# Nanobody variants against a HicA family toxin

The target was the type II toxin-antitoxin system HicA family toxin from Candidatus Marinimicrobia.

Target sequence: MSKRDKRLEEWKSNPKPVTNWGTVESDLIYYGFEIDKSGGGSHFQISHHLLIDQGGYGANGEFTIAVKNGRTIKRWALADIVQAIELIERKQNETE

Starting nanobody, numbered sequentially: EVQLVESGGGLVQAGGSLRLSCVASGITFGINRAAWYRQPPGNERDWVATIRPAGTEYADSVKGRFTVSRDNAKNTLYLQMNSLEPEDTATYYCWDAVYEIWGQGTLVTVSS

Structure prediction before any mutation:
């Protein structure tokens, strides 16, 4: 079980997780997400090809989060990220 | 720069249906996490429904009668309200969590 897997489990089980955008961004890149920062540095569109055609995501497999001061990520945004990671992990395991 | 505008409110008889729209302008990435609230006359603003990636949630008082949805090709959030009751009379507001903004509201009046 990788450090990232353990961190993901902590985010799922902890009602008030403490983390920063830098850690979250590194994990997103590791899981193969693309991050569009053109929304003014405080709004990011996050996408993954395995989320294409998944209900609730955009047509290109995308969703949007807000990050305060380039560091602070809100609990709802982290929850949306965790859900997206879990979904792509399921899809990747299905193809192994 | 970002604005939300609700529409579709009006007078409807009990048992009727109404569809509210909330059009977003000035946003870069569309609507992703948003909610409907309502404020009955003389009361506080109450949560009605939330839409987020891969999920929706509803207040118990509207569950099974109201459906929240979105169409990001049109930057629009919807609230389909069925089986309306006089207690549903309120000003309805949309709220976008990513940009943290409110619309101006649209009045729904349900007559008995």
């Amino acid at each position: 079980m990788s450090k990232r897997d353990k961190r993901l489990e902590e985010w799922k089980s902890n009602p008030k997780p403490v983390t920063n955008w830098g850690t979250v961004e590194s994990d997103l890149i590791y899981y193969g997400f693309e991050i569009d920062k053109s929304g003014g540095g405080s709004h990011f569109q996050i996408s993954h090809h395995l989320l294409i055609d998944q209900g609730g995501y955009g047509a290109n497999g995308e969703f949007t989060i807000a990050v305060k001061n380039g560091r602070t990520i809100k609990r709802w945004a982290l929850a949306d990220i965790v859900q997206a990671i879990e979904l792509i992990e399921r899809k990747q395991n299905e193809t192994e | 720069e970002v604005q939300l505008v609700e529409s579709g409110g009006g007078l409807v008889q009990a048992g009727g249906s109404l569809r509210l729209s909330c059009v977003a302008s000035g946003i870069t990435f569309g609507i992703n996490r948003a909610a409907w609230y309502r404020q009955p006359p003389g009361n506080e603003r109450d949560w009605v429904a939330t839409i987020r990636p891969a999920g929706t949630e509803y207040a118990d008082s509207v569950k099974g009668r109201f459906t929240v949805s979105r169409d990001n090709a049109k930057n629009t959030l919807y609230l389909q309200m069925n089986s309306l009751e006089p207690e549903d009379t309120a000003t309805y507001y949309c709220w976008d969590a990513v940009y943290e903004i409110w619309g101006q509201g649209t009045l729904v009046t349900v007559s008995s």

All structures and binding outcomes here were computed rather than measured.

## F29N, N32S and R33S

The CDR1 changes F29N, N32S and R33S were together predicted to stabilize the complex, and the variant became the working design. Phe29 had rested against target Asp36, Gly39, Phe44, Gln45 and Thr64, whereas Asn29 only grazed the last two. Ser32 brushed target Phe63 and Thr64 without the asparagine's hydrogen bond to the Thr64 backbone.

Arg33 had contacted target Trp76 and formed a salt bridge with Asp80. Ser33 hydrogen-bonded to that aspartate instead, while binder Arg52 left target Gln83 to take over the salt bridge and bond to the Trp76 backbone.

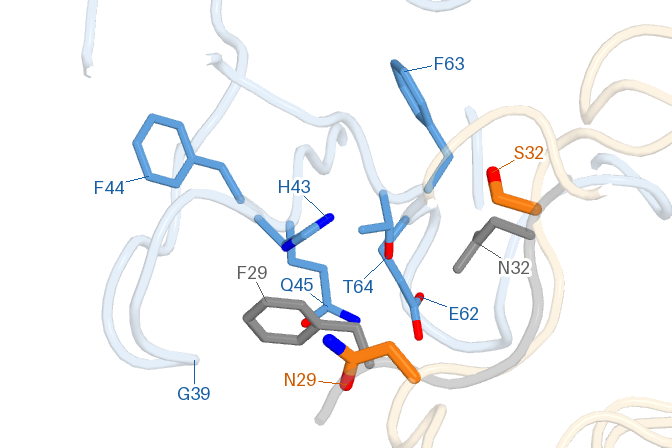
F29N and N32S near target Gln45, Phe63 and Thr64, with old side chains gray, new ones orange and target residues blue. Here and below, any dashes link polar atoms that lie close in one sampled model; the text follows the consensus of the predictions, so the two can differ.

## N29F

Reversing one change with N29F gave a poorer predicted binder, so Asn29 stayed. The ring regained its original contacts, including target Phe44, Gln45 and Thr64, but binder Arg52 lost its bond to the target's Trp76 backbone. That loss may have outweighed the added packing.

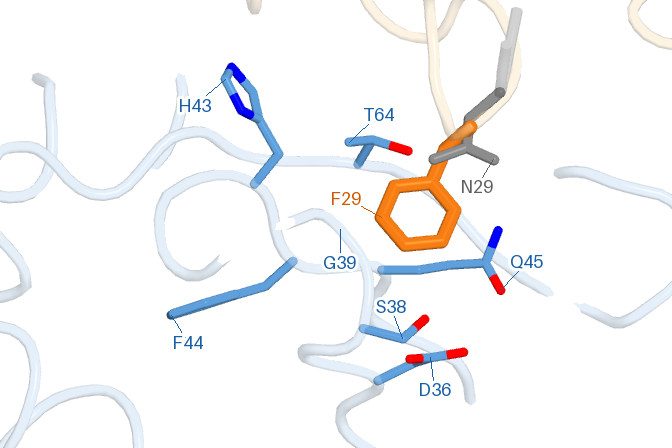
N29F beside target Asp36, Gly39, Phe44, Gln45 and Thr64.

## Y99R

Y99R, in CDR3, was predicted to be strongly deleterious and was dropped. Tyr99 had lain against target His43, and the arginine variant could not be placed reliably. The histidine may favor an aromatic neighbor over a flexible, positively charged one.

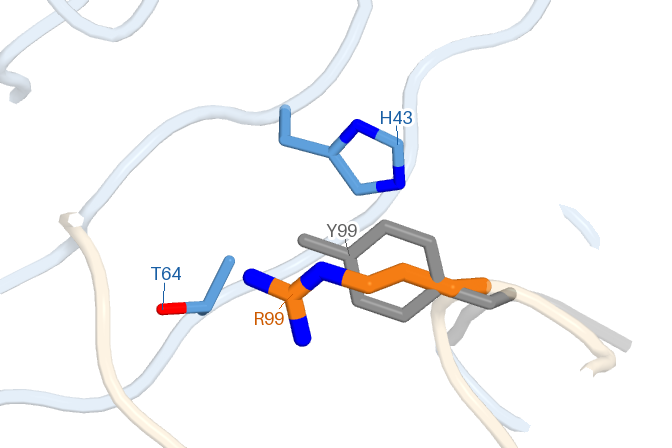
Y99R with target His43 and Thr64.

## S32K, P53E and A54D

Combining S32K with the CDR2 changes P53E and A54D scored far below the working design. Pro53 had packed against target Tyr57 and Phe63, and Ala54 against Gln83. Three new charges may have been hard to accommodate around this aromatic patch, but no dependable structure emerged to show it.

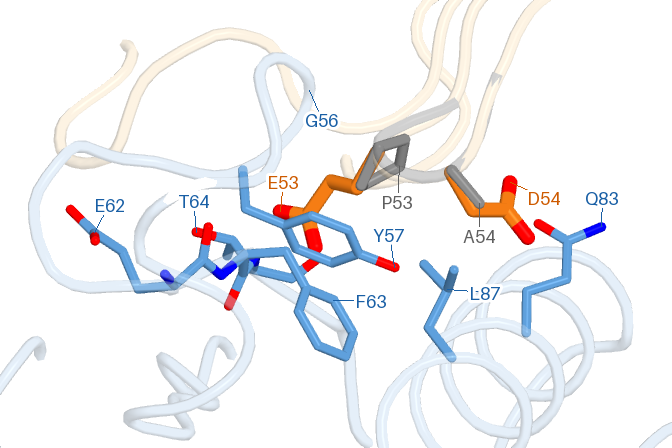
P53E and A54D overlaid on the earlier design's pose, near target Tyr57, Phe63 and Gln83.

## G55S and V98P

With G55S in CDR2 and V98P in CDR3, the nanobody was predicted to bind better, and both changes were kept. Gly55 had lacked a consistent partner, whereas Ser55 hydrogen-bonded to target Gln83. Val98 had contacted target His43 and Thor64; Pro98 packed against Thr64 and Trp76 and bonded to His43 through its backbone. Proline may also have stiffened the loop, although neither change was tested alone.

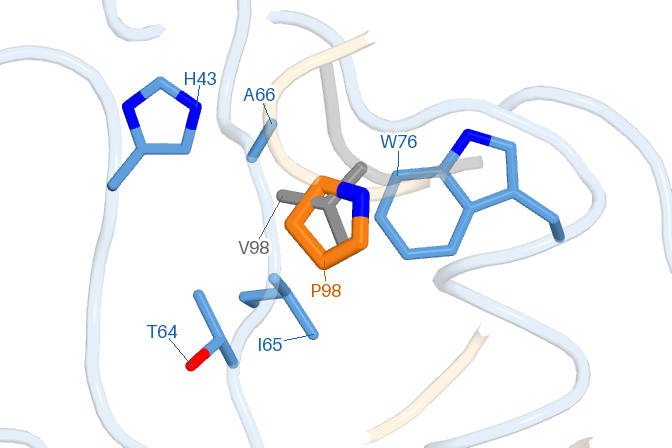
V98P among target His43, Thr64 and Trp76.

## S33K, Y99L and E100M

S33K, Y99L and E100M were predicted to destabilize the complex greatly and were discarded. The binding geometry was uncertain. The changes replaced three contacting residues at once: Ser33, bonded to target Asp80; Tyr99, against target His43; and Glu100, whose salt bridge with target Lys74 a neutral methionine cannot reproduce.

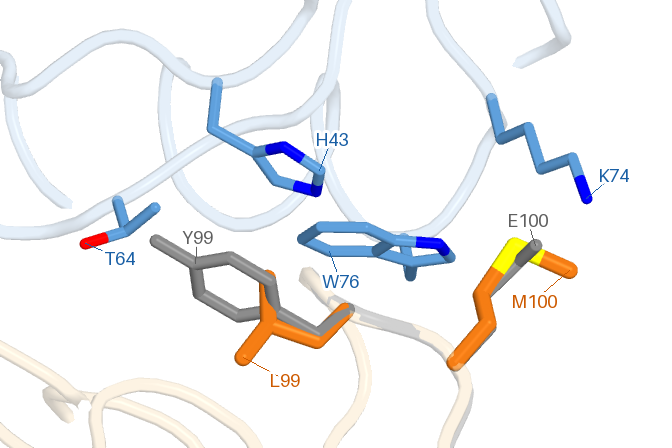
E100M and Y99L superimposed on the earlier design's pose, with target His43 and Lys74.

## S32N and R52V

The variant carrying S32N and R52V was a much poorer predicted binder. Ser32 had contacted target Phe63, and Arg52 had engaged target Asp80 and the Trp76 backbone. No reliable arrangement was found, but valine's side chain can make neither of arginine's polar interactions, which plausibly contributed.

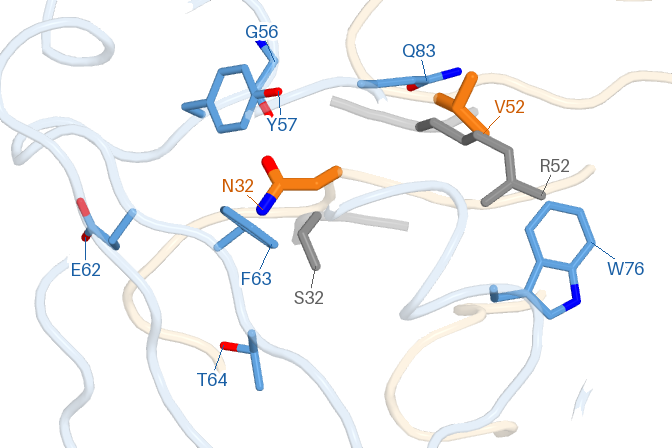
S32N and R52V near target Phe63, Thr64 and Trp76.

## S33H and A97V

S33H and the CDR3 change A97V were jointly predicted to be beneficial and entered the working design. His33 preserved serine's hydrogen bond to target Asp80 and added packing against Trp76, a double role suited to a polar ring. Val97 met the same tryptophan as alanine had, with more nonpolar surface to offer. Binder Arg52 shifted its hydrogen bond from the backbone of target Trp76 to that of Ala79, and binder Pro53 gained contact with Asp80.

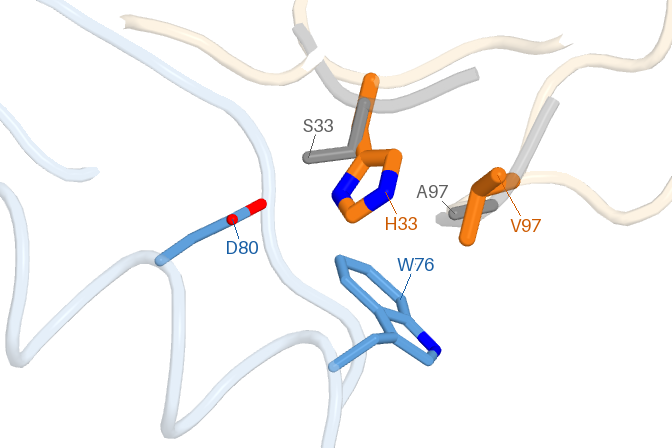
S33H and A97V beside target Trp76 and Asp80.

## P53R and Y99N

Pairing P53R with Y99N was predicted to weaken the complex severely, and neither was retained. Pro53 had fitted against target Tyr57, Phe63 and Asp80, and Tyr99 against target His43 and Thr64. Exchanging both rings for polar side chains probably cost packing, though the variant's placement was too uncertain to tell.

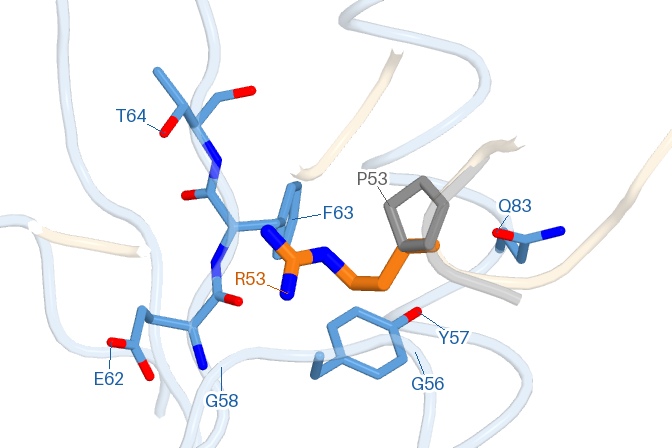
P53R laid onto the earlier design's pose, near target Tyr57 and Phe63.

## S32P and A54N

S32P with A54N scored below the working design and was set aside. Asn54 kept alanine's contacts with target Gln83. Pro32 still met target Phe63 but, lacking a hydrogen-bond donor, lost the bond that Ser32 by then made to the Thr64 backbone. This may explain the decline, along with binder Pro53 losing contact with target Asp80.

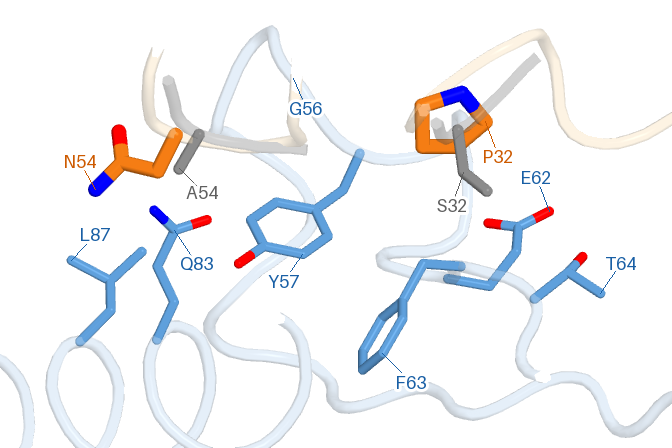
A54N and S32P with target Phe63, Thr64 and Gln83.

## S55M and V97M

Introducing two methionines, S55M and V97M, produced a variant predicted to bind far worse. Its modelled position was unreliable. Met55 lacked the hydroxyl that had suited target Gln83, while Met97 put a longer, flexible chain where valine had met target Trp76. Their effects could not be separated.

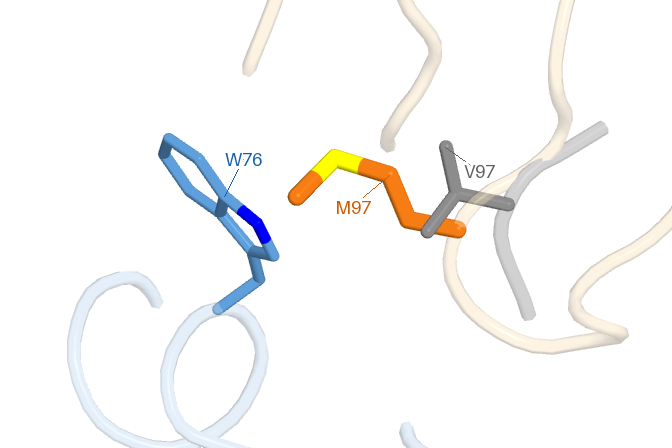
V97M next to target Trp76.

## S32T and P53S

S32T and P53S were predicted to be highly deleterious as a pair. Both original residues had contacted target Phe63, and no trustworthy model of the new contacts was obtained. Threonine's extra methyl may have crowded the site, or serine may have lacked proline's rigidity and nonpolar surface.

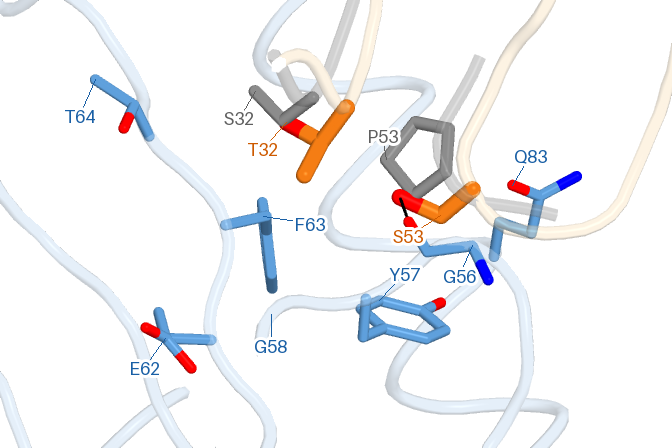
P53S and S32T around target Tyr57, Phe63 and Thr64.

## P98A and Y99M

A large destabilization was predicted for P98A with Y99M. Ala98 retained the backbone hydrogen bond to target His43 but lost packing against Thr64 and Trp76. Met99 reached His43 without tyrosine's additional Thr64 contact. Elsewhere, binder Asn29 lost a hydrogen bond it had acquired with target Gln45. Holding His43 was apparently insufficient without the broader packing of the two rings.

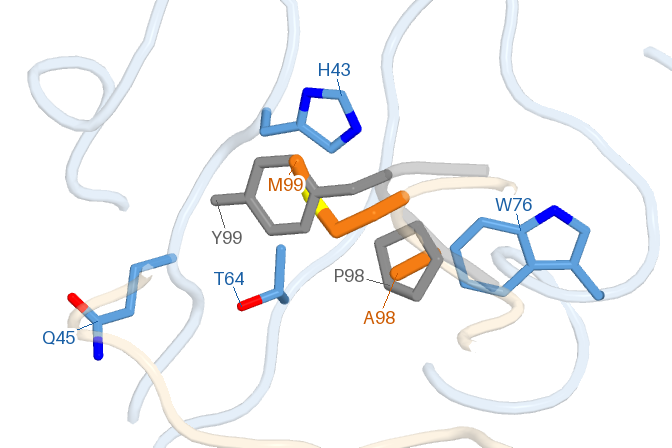
P98A and Y99M near target His43, Thr64 and Trp76.

## V97F

V97F was predicted to be roughly neutral, and Val97 remained. Both side chains lay against target Trp76, suggesting that this position had room for a larger hydrophobic group but gained little from it.

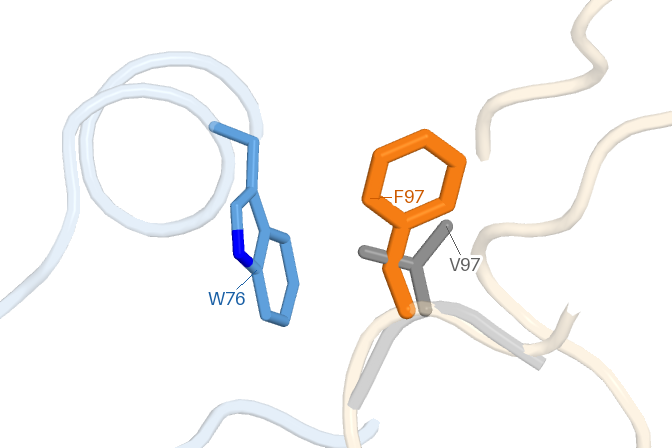
V97F alongside target Trp76.

## P53V

On its own, P53V scored far below the working design. Valine still contacted target Tyr57 and Phe63, but not Asp80. Binder Ser32 also lost its bond to the target's Thr64 backbone, and Arg52 and Ala54 lost packing against target Ala79 and Gln83, respectively. These scattered losses suggest that proline helped position the surrounding interface.

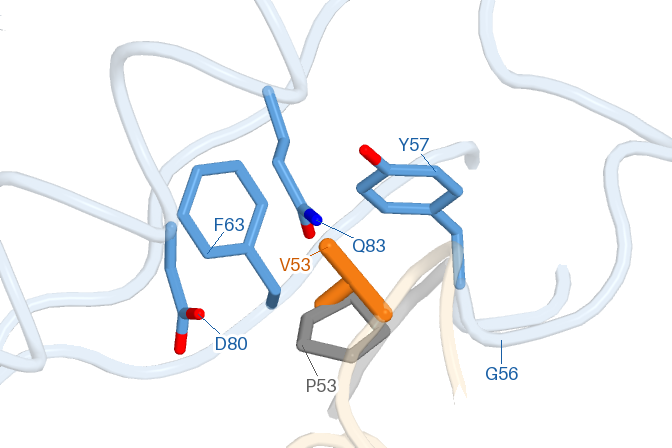
P53V with target Tyr57, Phe63 and Asp80.

## S32T, H33V and P53Y

S32T, H33V and P53Y made a far poorer predicted binder and were not adopted. The nanobody sat differently on the target. Thr32 had no persistent partner, and Val33 only skimmed target Asp80 and Gln83, without histidine's hydrogen bond. Tyr53 lay against target Trp76, Ala79 and Asp80, away from Tyr57 and Phe63, perhaps because it was too bulky for proline's site.

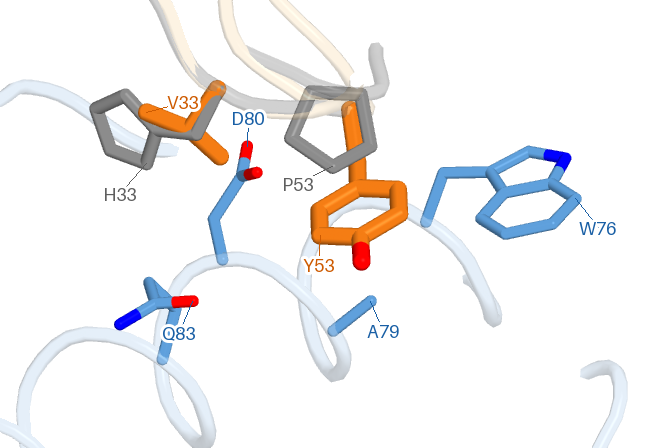
P53Y and H33V near target Trp76, Ala79 and Asp80, with the old binder laid onto the new pose.

## N29F

Applied to the updated working design, N29F was predicted to stabilize the complex and was kept. Asn29 had hydrogen-bonded to target Gln45 and contacted Glu62; Phe29 instead packed against target Gly39, Gln45 and Thr64. The same change had been unfavorable before G55S, V98P, S33H and A97V, so its effect apparently depended on the rest of the interface. The contacts alone did not explain the reversal.

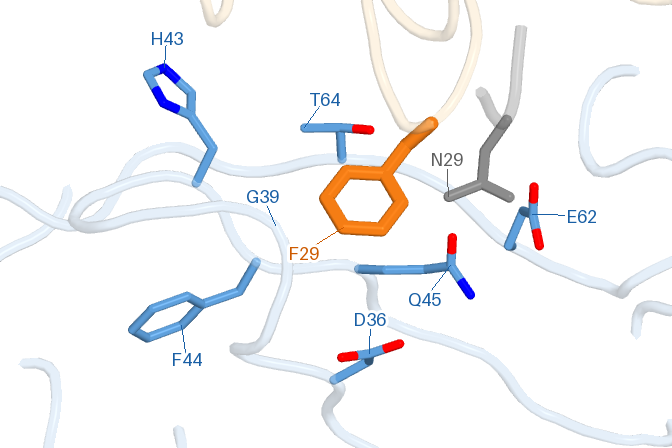
N29F among target Gly39, Gln45, Glu62 and Thr64.

## N32S, R33H, G55S, A97V and V98P combined

The best design carried these five net changes and was predicted to bind far better than the starting nanobody, with a confidently modelled interface.

Final sequence: EVQLVESGGGLVQAGGSLRLSCVASGITFGISHAAWYRQPPGNERDWVATIRPASTEYADSVKGRFTVSRDNAKNTLYLQMNSLEPEDTATYYCWDVPYEIWGQGTLVTVSS

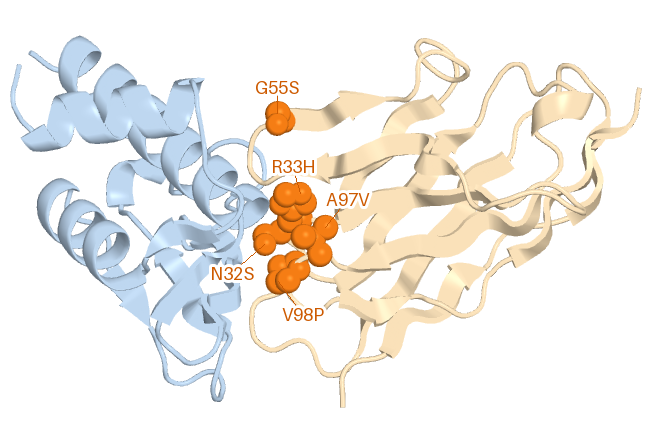
The final complex, with the target pale blue, the binder pale orange and side chains differing from the start as orange spheres.

The predictions favored polar partners for the target's helical residues: His33 and positively charged Arg52 for Asp80, and Ser55 and the Ala54 backbone for Gln83. Target Trp76 was covered by His33, Pro98 and a hydrophobic residue at 97, where valine and phenylalanine scored alike.

Along the target's strands, they favored small, hydrogen-bonding Ser32 at the Thr64 backbone, Pro53 against Phe63 and neighboring Tyr57, and aromatic Tyr99 against His43, with acidic Glu100 retained opposite Lys74. Phe29 helped only in the later background. The clearest changes to avoid were P53V and Y99R, and every combination replacing either residue also scored far lower. Larger residues at 32 and the loss of Arg52 or Glu100 were disfavored too, but were tested only alongside other changes.